Target, a cyanobacterial VapC family toxin from a type II toxin-antitoxin system: MKVLFDTSVLVAAFEVSHSRHSVCLPWLQRAQEKEIDGYLSTHTLAELYSVLTRLPVRPPISPPLAQRLVDSKLRLKSGNHKRFLLV

Starting binder, a nanobody: QVQLVESGGGLVQAGGSLRLSCAASGFPFGIELHYWYRQAPGKEREWVAAIYEGEAYIEYADSVKGRFTISRDNAKNTVYLQMNSLKPEDTAVYYCYVIGIFLYWGQGTQVTVSA

In silico complex, binder last:
């Protein structure tokens, strides 16, 4: 089964306080475990980086650090295989 | 269920030491960026220290540099703030902040430094 993950779904899956967290998290986990074929766009990745780099924290989250946080949460560097396909 | 539990606060005389702990649980995803903030009565919350997972990135506010040390125990999923040479100006509620996609913080732990 092929599933497209947009920014709102990913934010809900990552954000434990989000009203849709319990609905969205299992879908993300199924894609991470390759039970489904997860898809996301480069636009979605850019939006996640934008959210992280704009958080009101000190020191600010740099673009390289934001990339590492996103990669870890999506497990984009799990061995030699990508967990998600870009569209 | 996300939980951030701060502990280790208390009353201490000036020149003394305290060690604060922040235990994180219920985060389903990996790398955590940790901050300590503090808020004195009637003041805005201010940043104290930051650590990225694995201690590759550590920063301190100028007012605490050389006196405070942030560290992480990955086995316990716990971040510490060692506070030495405490001053009355360090009196505040200390908050643990964690970054996932959004910002999370705990309830805080009170630190009181008497003259």
């Amino acid at each position: 089964m092929k599933v497209l993950f947009d920014t709102s779904v990913l934010v809900a899956a990552f954000e434990v306080s989000h009203s849709r967290h319990s609905v969205c998290l299992p879908w993300l986990q199924r894609a991470q475990e390759k039970e489904i074929d997860g898809y996301l766009s480069t636009h979605t990745l850019a939006e996640l980086y934008s959210v992280l780099t704009r958080l009101p924290v000190r020191p600010p989250i740099s673009p390289p650090l934001a990339q590492r946080l996103v990669d870890s949460k999506l497990r984009l560097k799990s061995g030699n295989h990508k967990r998600f396909l870009l569209v | 269920q996300v939980q951030l539990v701060e502990s280790g606060g208390g009353l201490v005389q000036a020149g003394g030491s305290l060690r604060l702990s922040c235990a994180a649980s219920g985060f389903p995803f990996g790398i955590e960026l940790h901050y300590w903030y503090r808020q004195a009565p009637g003041k805005e919350r201010e940043w104290v220290a930051a650590i990225y997972e694995g201690e590759a990135y550590i920063e301190y506010a100028d007012s605490v540099k050389g006196r405070f040390t942030i560290s992480r125990d990955n086995a316990k999923n716990t971040v510490y703030l060692q506070m030495n040479s405490l001053k009355p100006e360090d009196t505040a509620v200390y908050y643990c902040y964690v970054i996932g996609i959004f910002l999370y913080w705990g309830q805080g732990t009170q630190v009181t430094v008497s003259a």

The site combines helical target residues, including V11, F14, L48, V51, L52, L65, R68, L69, S72 and K73, with loops at E15 to S17 and L55 to I61. Numbering is sequential along each chain, not by an antibody scheme. All structures and binding changes here are predicted, not measured. Each design mutates the incumbent, the best binder so far.

## Design 1

Binder E53, in CDR2, has no steady target contact, while I99, in CDR3, rests on target L55 and I61. Is the binder worse after E53D and I99F?

Yes, it is predicted to bind worse. The complex cannot be modelled reliably, and neither mutation can be singled out from this pair.

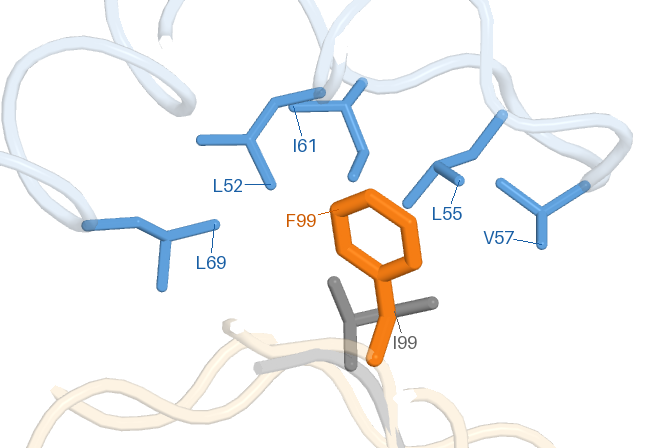
I99F laid onto the earlier design's pose near target L55 and I61, with the old side chain gray, the new one orange and target residues blue. Here and below, any dashes link polar atoms that lie close in one sampled model; the discussion ignores those that don't recur across predictions.

## Design 2

I99F now comes alone, replacing the isoleucine against target L55 and I61. Which binds more strongly, variant or incumbent?

The incumbent, by prediction. The variant's placement is uncertain, but I99F suffices for a loss. A rigid ring may fit poorly where a compact, branched side chain sits.

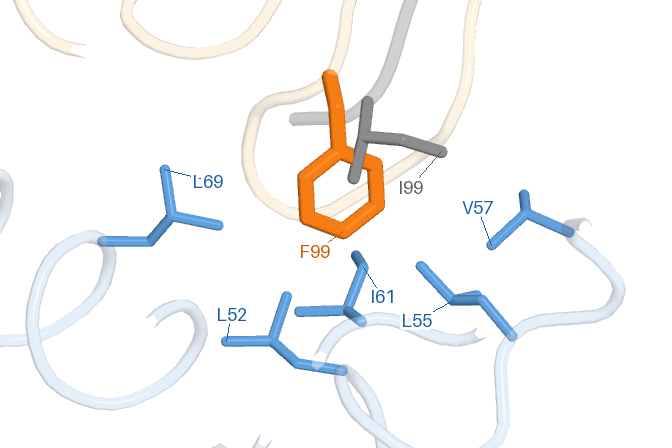
I99F with target L52, L55, V57, I61 and L69.

## Design 3

In CDR1, G26 has no stable contact, while Y35 lies against target V57, R58 and P59 and hydrogen-bonds to the P59 backbone. Are G26V and Y35L a gain or a loss?

Seemingly neither; the prediction is a wash. Neither new residue holds a contact, and binder F29 leaves target K73. New hydrogen bonds may compensate, from binder Y52 to target S72 and from the I101 and F102 backbones to target E15. The incumbent stays.

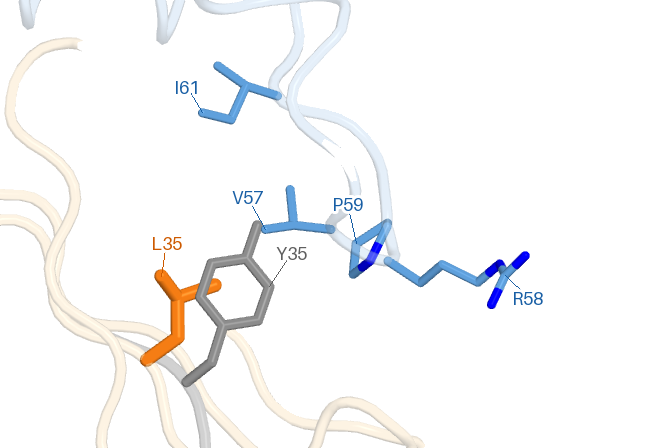
Y35L with target V57, R58, P59 and I61.

## Design 4

CDR1's F29 touches target F14, L25, L28 and K73, and I99 touches target L55 and I61. Following F29S and I99F, how does the binder compare?

It is expected to bind worse, and no dependable structure emerges. Since I99F is unfavorable alone, this says little about serine at 29.

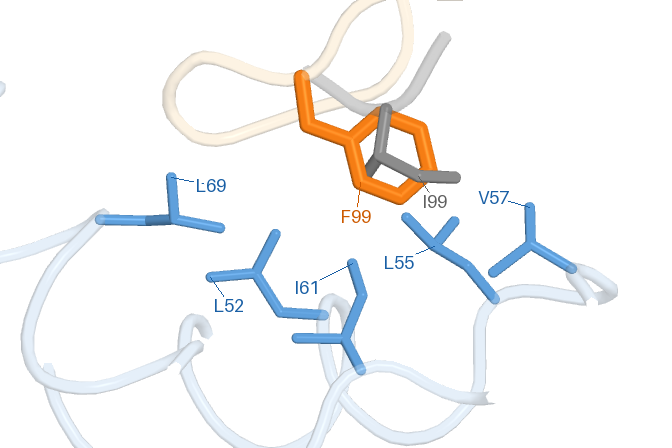
I99F beside target L52, L55, V57, I61 and L69.

## Design 5

F29 has those same contacts, and CDR3's F102 sits against target V11, E15 and V51. Would F29V with F102Q make a stronger or a weaker candidate?

Stronger, the prediction says, and it becomes the incumbent. V29 makes no lasting contact. Q102 hydrogen-bonds to target S17 and, through its backbone, to E15. Binder I101 gains target V11 and E15 but leaves K73, while L33 leaves target I61 and I99 leaves L55. Glutamine plausibly suits this polar loop, though the two mutations share the credit.

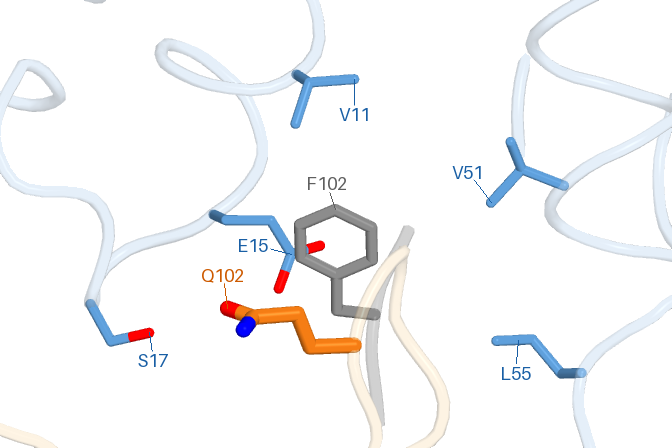
F102Q with target V11, E15, S17, V51 and L55.

## Design 6

In the incumbent's CDR1, P28 meets target V16 and L33 meets target L69. Do P28L and L33V make a worse binder?

Yes, far worse by prediction, with no trustworthy structure. Losing proline may loosen the loop, or valine may fall short of L69.

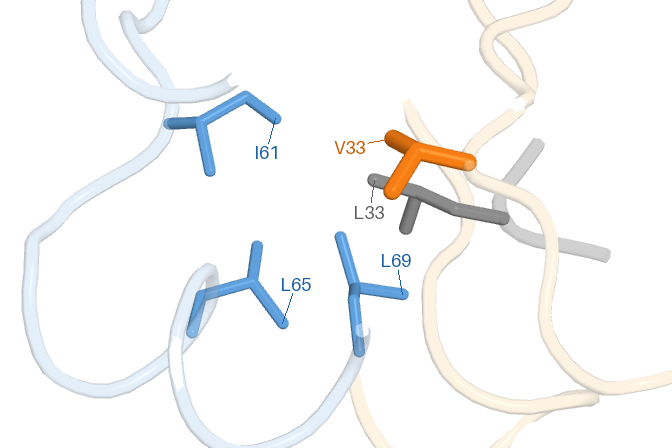
L33V with target I61, L65 and L69.

## Design 7

P28 touches target V16, while Y35 touches target V57 and P59 and bonds to the P59 backbone. How do P28A and Y35L rank against the incumbent?

The incumbent is predicted to bind more strongly, and the variant's geometry is unresolved. Y35L was tolerated in design 3, which casts suspicion on P28A, although the background has changed.

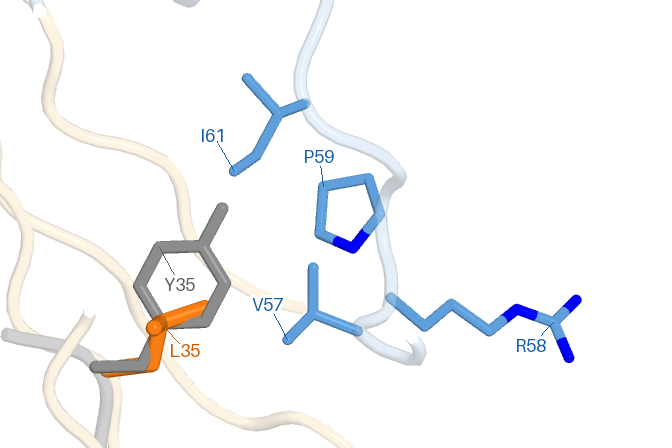
Y35L beside target V57, R58, P59 and I61.

## Design 8

CDR3's G100 only grazes target E15, L52 and L55. Is G100Y a gain or a loss?

A large predicted loss. There is no reliable model to inspect, but tyrosine probably needs more room than this position offers.

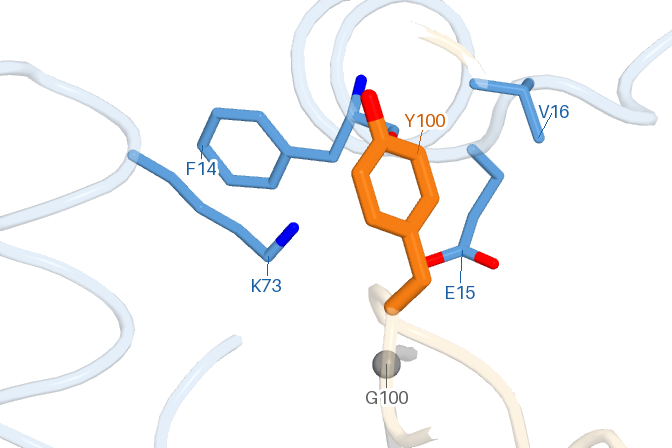
G100Y laid onto the earlier design's pose, with target F14, E15, V16 and K73.

## Design 9

CDR1's F27 leans on target V16. How does the binder compare after F27L?

It is computed to bind worse. Leucine hardly reaches V16, and binder Y52 loses target R68, although I99 gains target V57. The broader ring seems to cover V16 better.

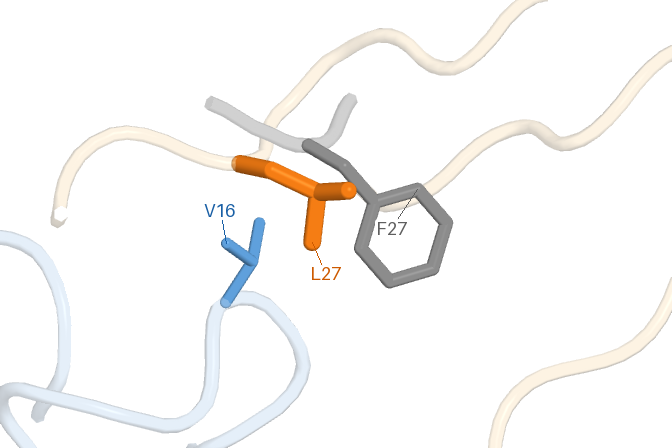
F27L with target V16.

## Design 10

CDR2's Y57 touches target L65, and Q102 hydrogen-bonds to target E15 and S17. Would Y57Q with Q102K be stronger or weaker?

Much weaker, in the prediction, and its placement is unclear. Lysine near acidic E15 might look attractive, but the pair may sacrifice both hydrophobic cover for L65 and the bond to S17.

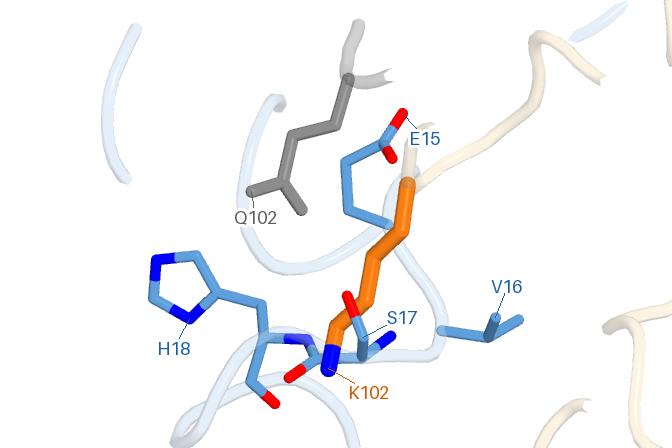
Q102K laid onto the earlier design's pose, with target E15, V16, S17 and H18.

## Design 11

CDR3's I101 nestles against target V11, F14, E15 and L52, with its backbone bonded to E15. Is the binder worse after I101F?

No, it is predicted to bind better and becomes the incumbent. F101 keeps those contacts and adds target L48, V51 and K73. The ring apparently fills a largely hydrophobic pocket that isoleucine leaves partly empty.

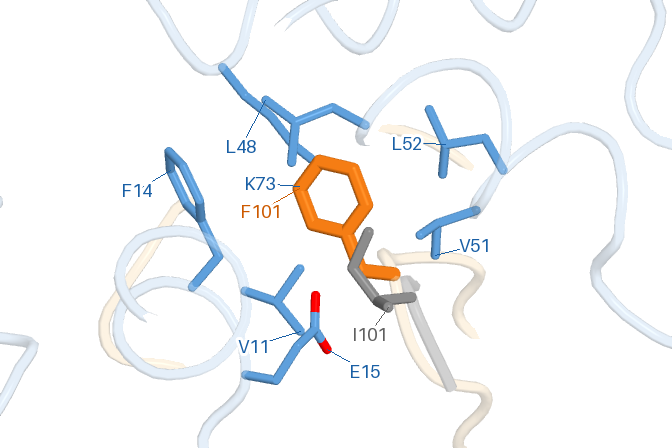
I101F with target V11, F14, E15, L48, V51, L52 and K73.

## Design 12

G100 skims target E15, L52 and L55. CDR3's Y104 rests on target V16 and hydrogen-bonds to its backbone and to E15. Which binds more strongly, the incumbent or the variant with G100Q and Y104L?

The incumbent, as modelled. Q100 lies against target E15 and V16 and bonds to the F14 and V16 backbones. L104, however, loses the tyrosine's bonds and merely brushes V16, which binder P28 also leaves. These losses may outweigh the new contacts.

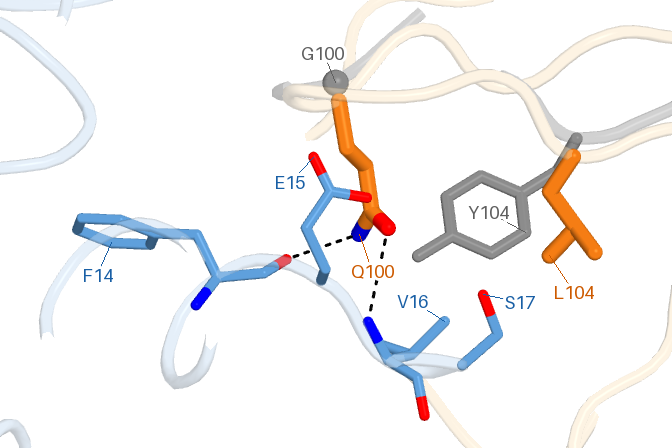
G100Q and Y104L with target F14, E15, V16 and S17.

## Design 13

Y35 lies along target V57 and P59, bonding to the P59 backbone, and CDR2's Y52 touches target L69. Are Y35E and Y52V a gain or a loss?

A heavy predicted loss, without a credible structure. Glutamate may put charge against nonpolar residues, and valine may be too short for L69; their effects cannot be separated.

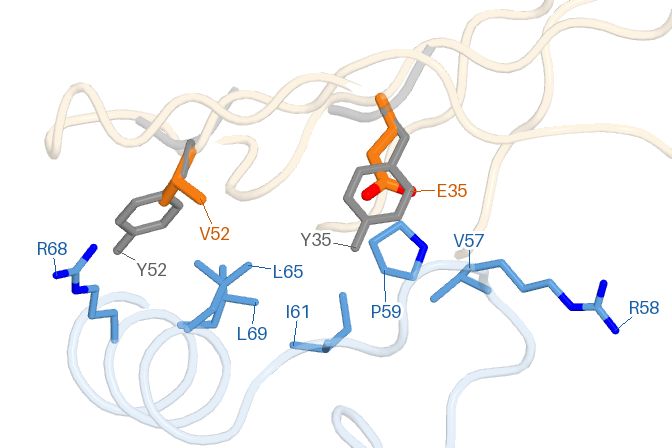
Y35E and Y52V laid onto the earlier design's pose, with target V57, R58, P59, I61, L65, R68 and L69.

## Design 14

With F101 in place, I99 touches target I61. How does the binder compare following I99F?

It is predicted to bind far worse. The structure is again uncertain, and the ring seems no easier to accommodate in this background.

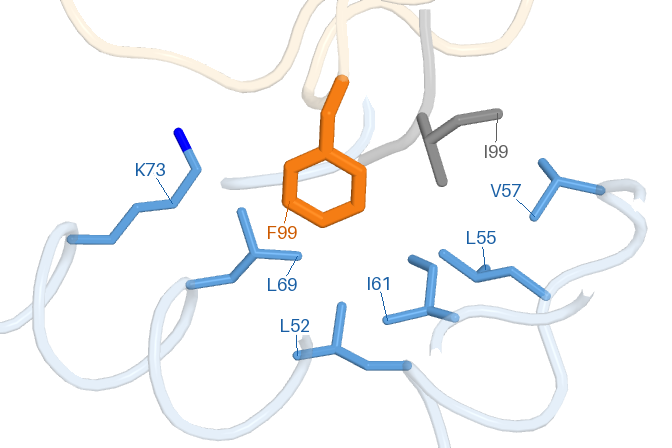
I99F with target L52, L55, V57, I61, L69 and K73.

## Design 15

F101 contacts target V11, F14, E15, L48, V51, L52 and K73. Would F101W be a stronger or a weaker candidate?

Weaker, by prediction. Tryptophan keeps most contacts, reaches target V70 and trades packing on L48 for a bond to its backbone. But binder Q102 loses its backbone bond to E15, and Y104 stops packing on V16. The larger ring probably displaces its neighbors.

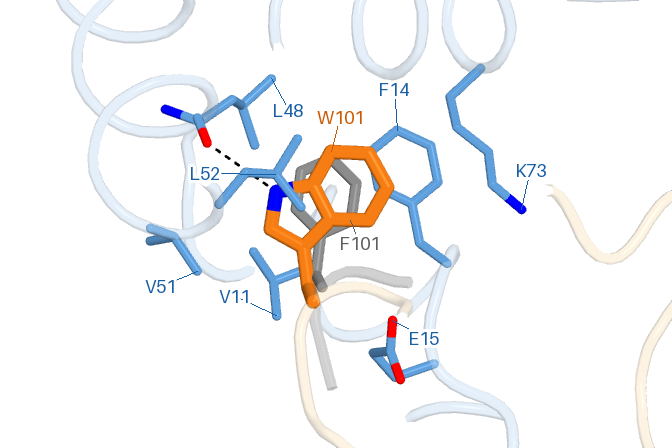
F101W with target V11, F14, E15, L48, V51, L52 and K73.

## Design 16

G100, now beside F101, still makes only glancing contact with target E15, L52 and L55. Does G100Y make this binder worse?

Yes, far worse in the computation. No reliable arrangement is found, and crowding remains the likely reason.

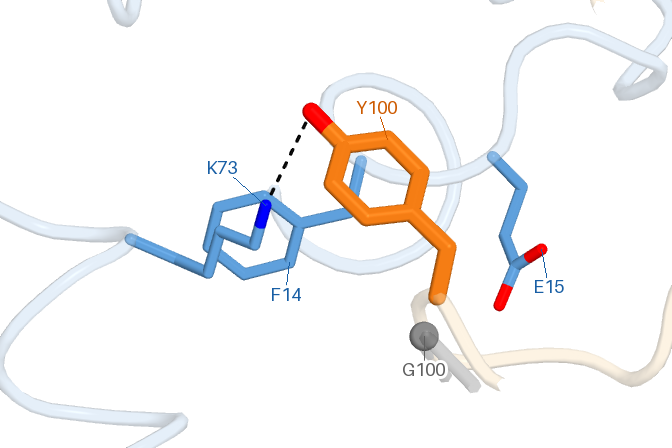
G100Y with target F14, E15 and K73.

## Design 17

CDR1's E32 lightly touches target K73, and CDR3's L103 rests on target P56 and V57. How do E32M and L103M rank against the incumbent?

The incumbent is predicted to be much stronger. With the variant's structure in doubt, one can only suspect lost charge attraction to K73 or poorer packing by flexible methionine at 103.

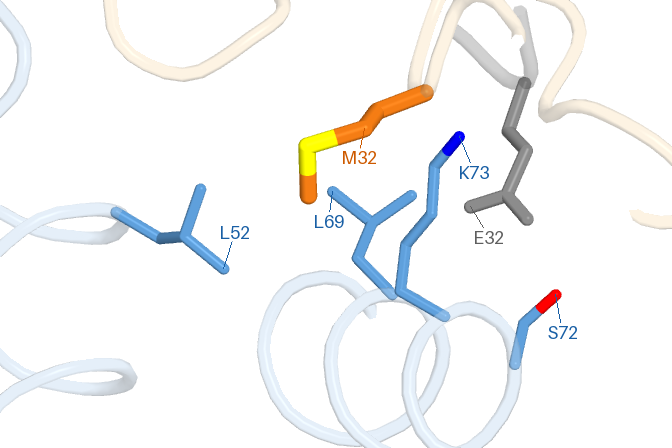
E32M with target L52, L69, S72 and K73.

## Design 18

Binder Y52 touches target L69, and G100 scarcely meets target E15, L52 and L55. Are Y52L and G100S a gain or a loss?

A predicted gain, giving a new incumbent. Binder L52 contacts target R68 and L69, while S100 hydrogen-bonds to target E15 and K73. The binder's I31 backbone bonds to target S72, Y37 packs against R58 and I99 reaches V57, though Y35 and Q102 lose packing on V57 and E15, respectively. Serine seems small enough to add polar contacts without crowding, but neither mutation is tested alone.

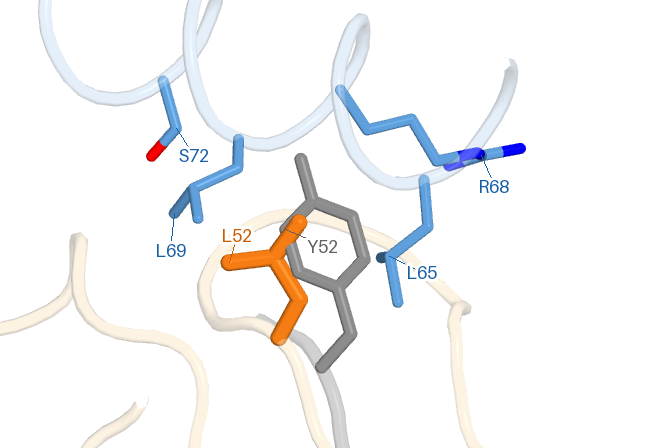
Y52L with target L65, R68, L69 and S72.

## Design 19

I99 now rests on target V57 and I61. Following I99F, how does the binder compare?

It is predicted to bind far worse. F99 keeps I61 and reaches target L52, L55 and L69, but leaves V57. CDR1 gains contacts with target L25, L28 and K73, while binder F27 and P28 lose target V16 and L33 loses L69. The ring appears to win its contacts by disturbing the surrounding fit.

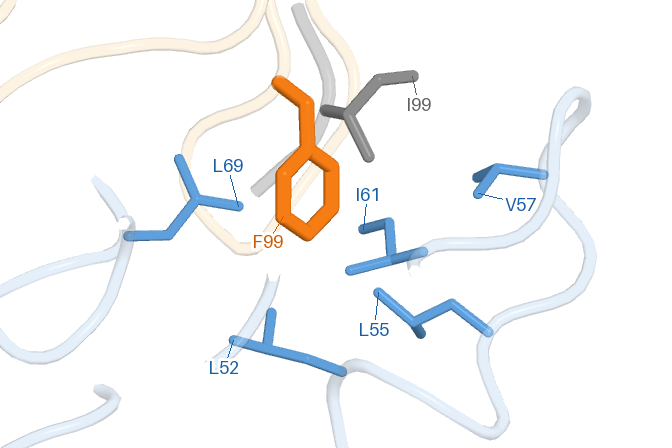
I99F among target L52, L55, V57, I61 and L69.

## What the predictions favor

Design 18 is the best overall, carrying F29V, Y52L, G100S, I101F and F102Q. Its interface is confidently modelled, and it is predicted to bind far better than the start.

Its sequence: QVQLVESGGGLVQAGGSLRLSCAASGFPVGIELHYWYRQAPGKEREWVAAILEGEAYIEYADSVKGRFTISRDNAKNTVYLQMNSLKPEDTAVYYCYVISFQLYWGQGTQVTVSA

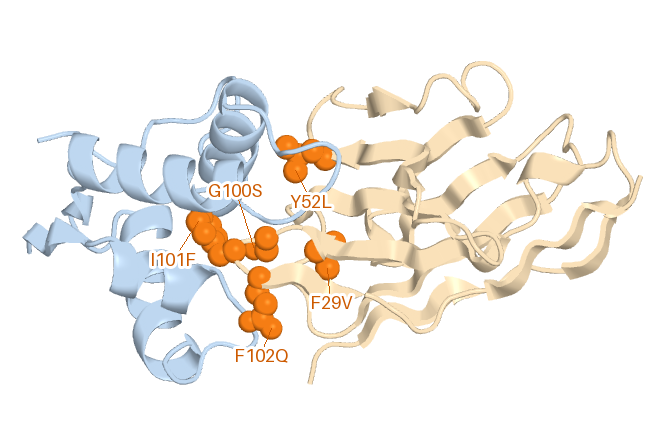
The final complex, with the target pale blue, the binder pale orange and side chains that differ from the start as orange spheres.

The predictions favor a closely fitted CDR3. Phenylalanine at 101 suits the pocket formed by target V11, F14, L48, V51 and L52, and isoleucine at 99 suits target V57 and I61. Polar partners belong nearby: a small serine at 100 for target E15 and K73, and glutamine at 102 and tyrosine at 104 for the E15 to S17 loop.

Around this core, binder F27 and P28 cover target V16, and L33, L52 and Y57 supply hydrophobic surface for the helix bearing target L65 to L69. Binder Y35, Y37 and W47 meet target R58 and P59, while E32 and framework E44 form salt bridges with target K73 and R58. Support for most of these choices comes only from modelled contacts or paired mutations.

The clearest things to avoid are phenylalanine at 99, tyrosine at 100, tryptophan at 101 and leucine at 27. Added bulk is favored where it fills available space and leaves neighboring contacts intact.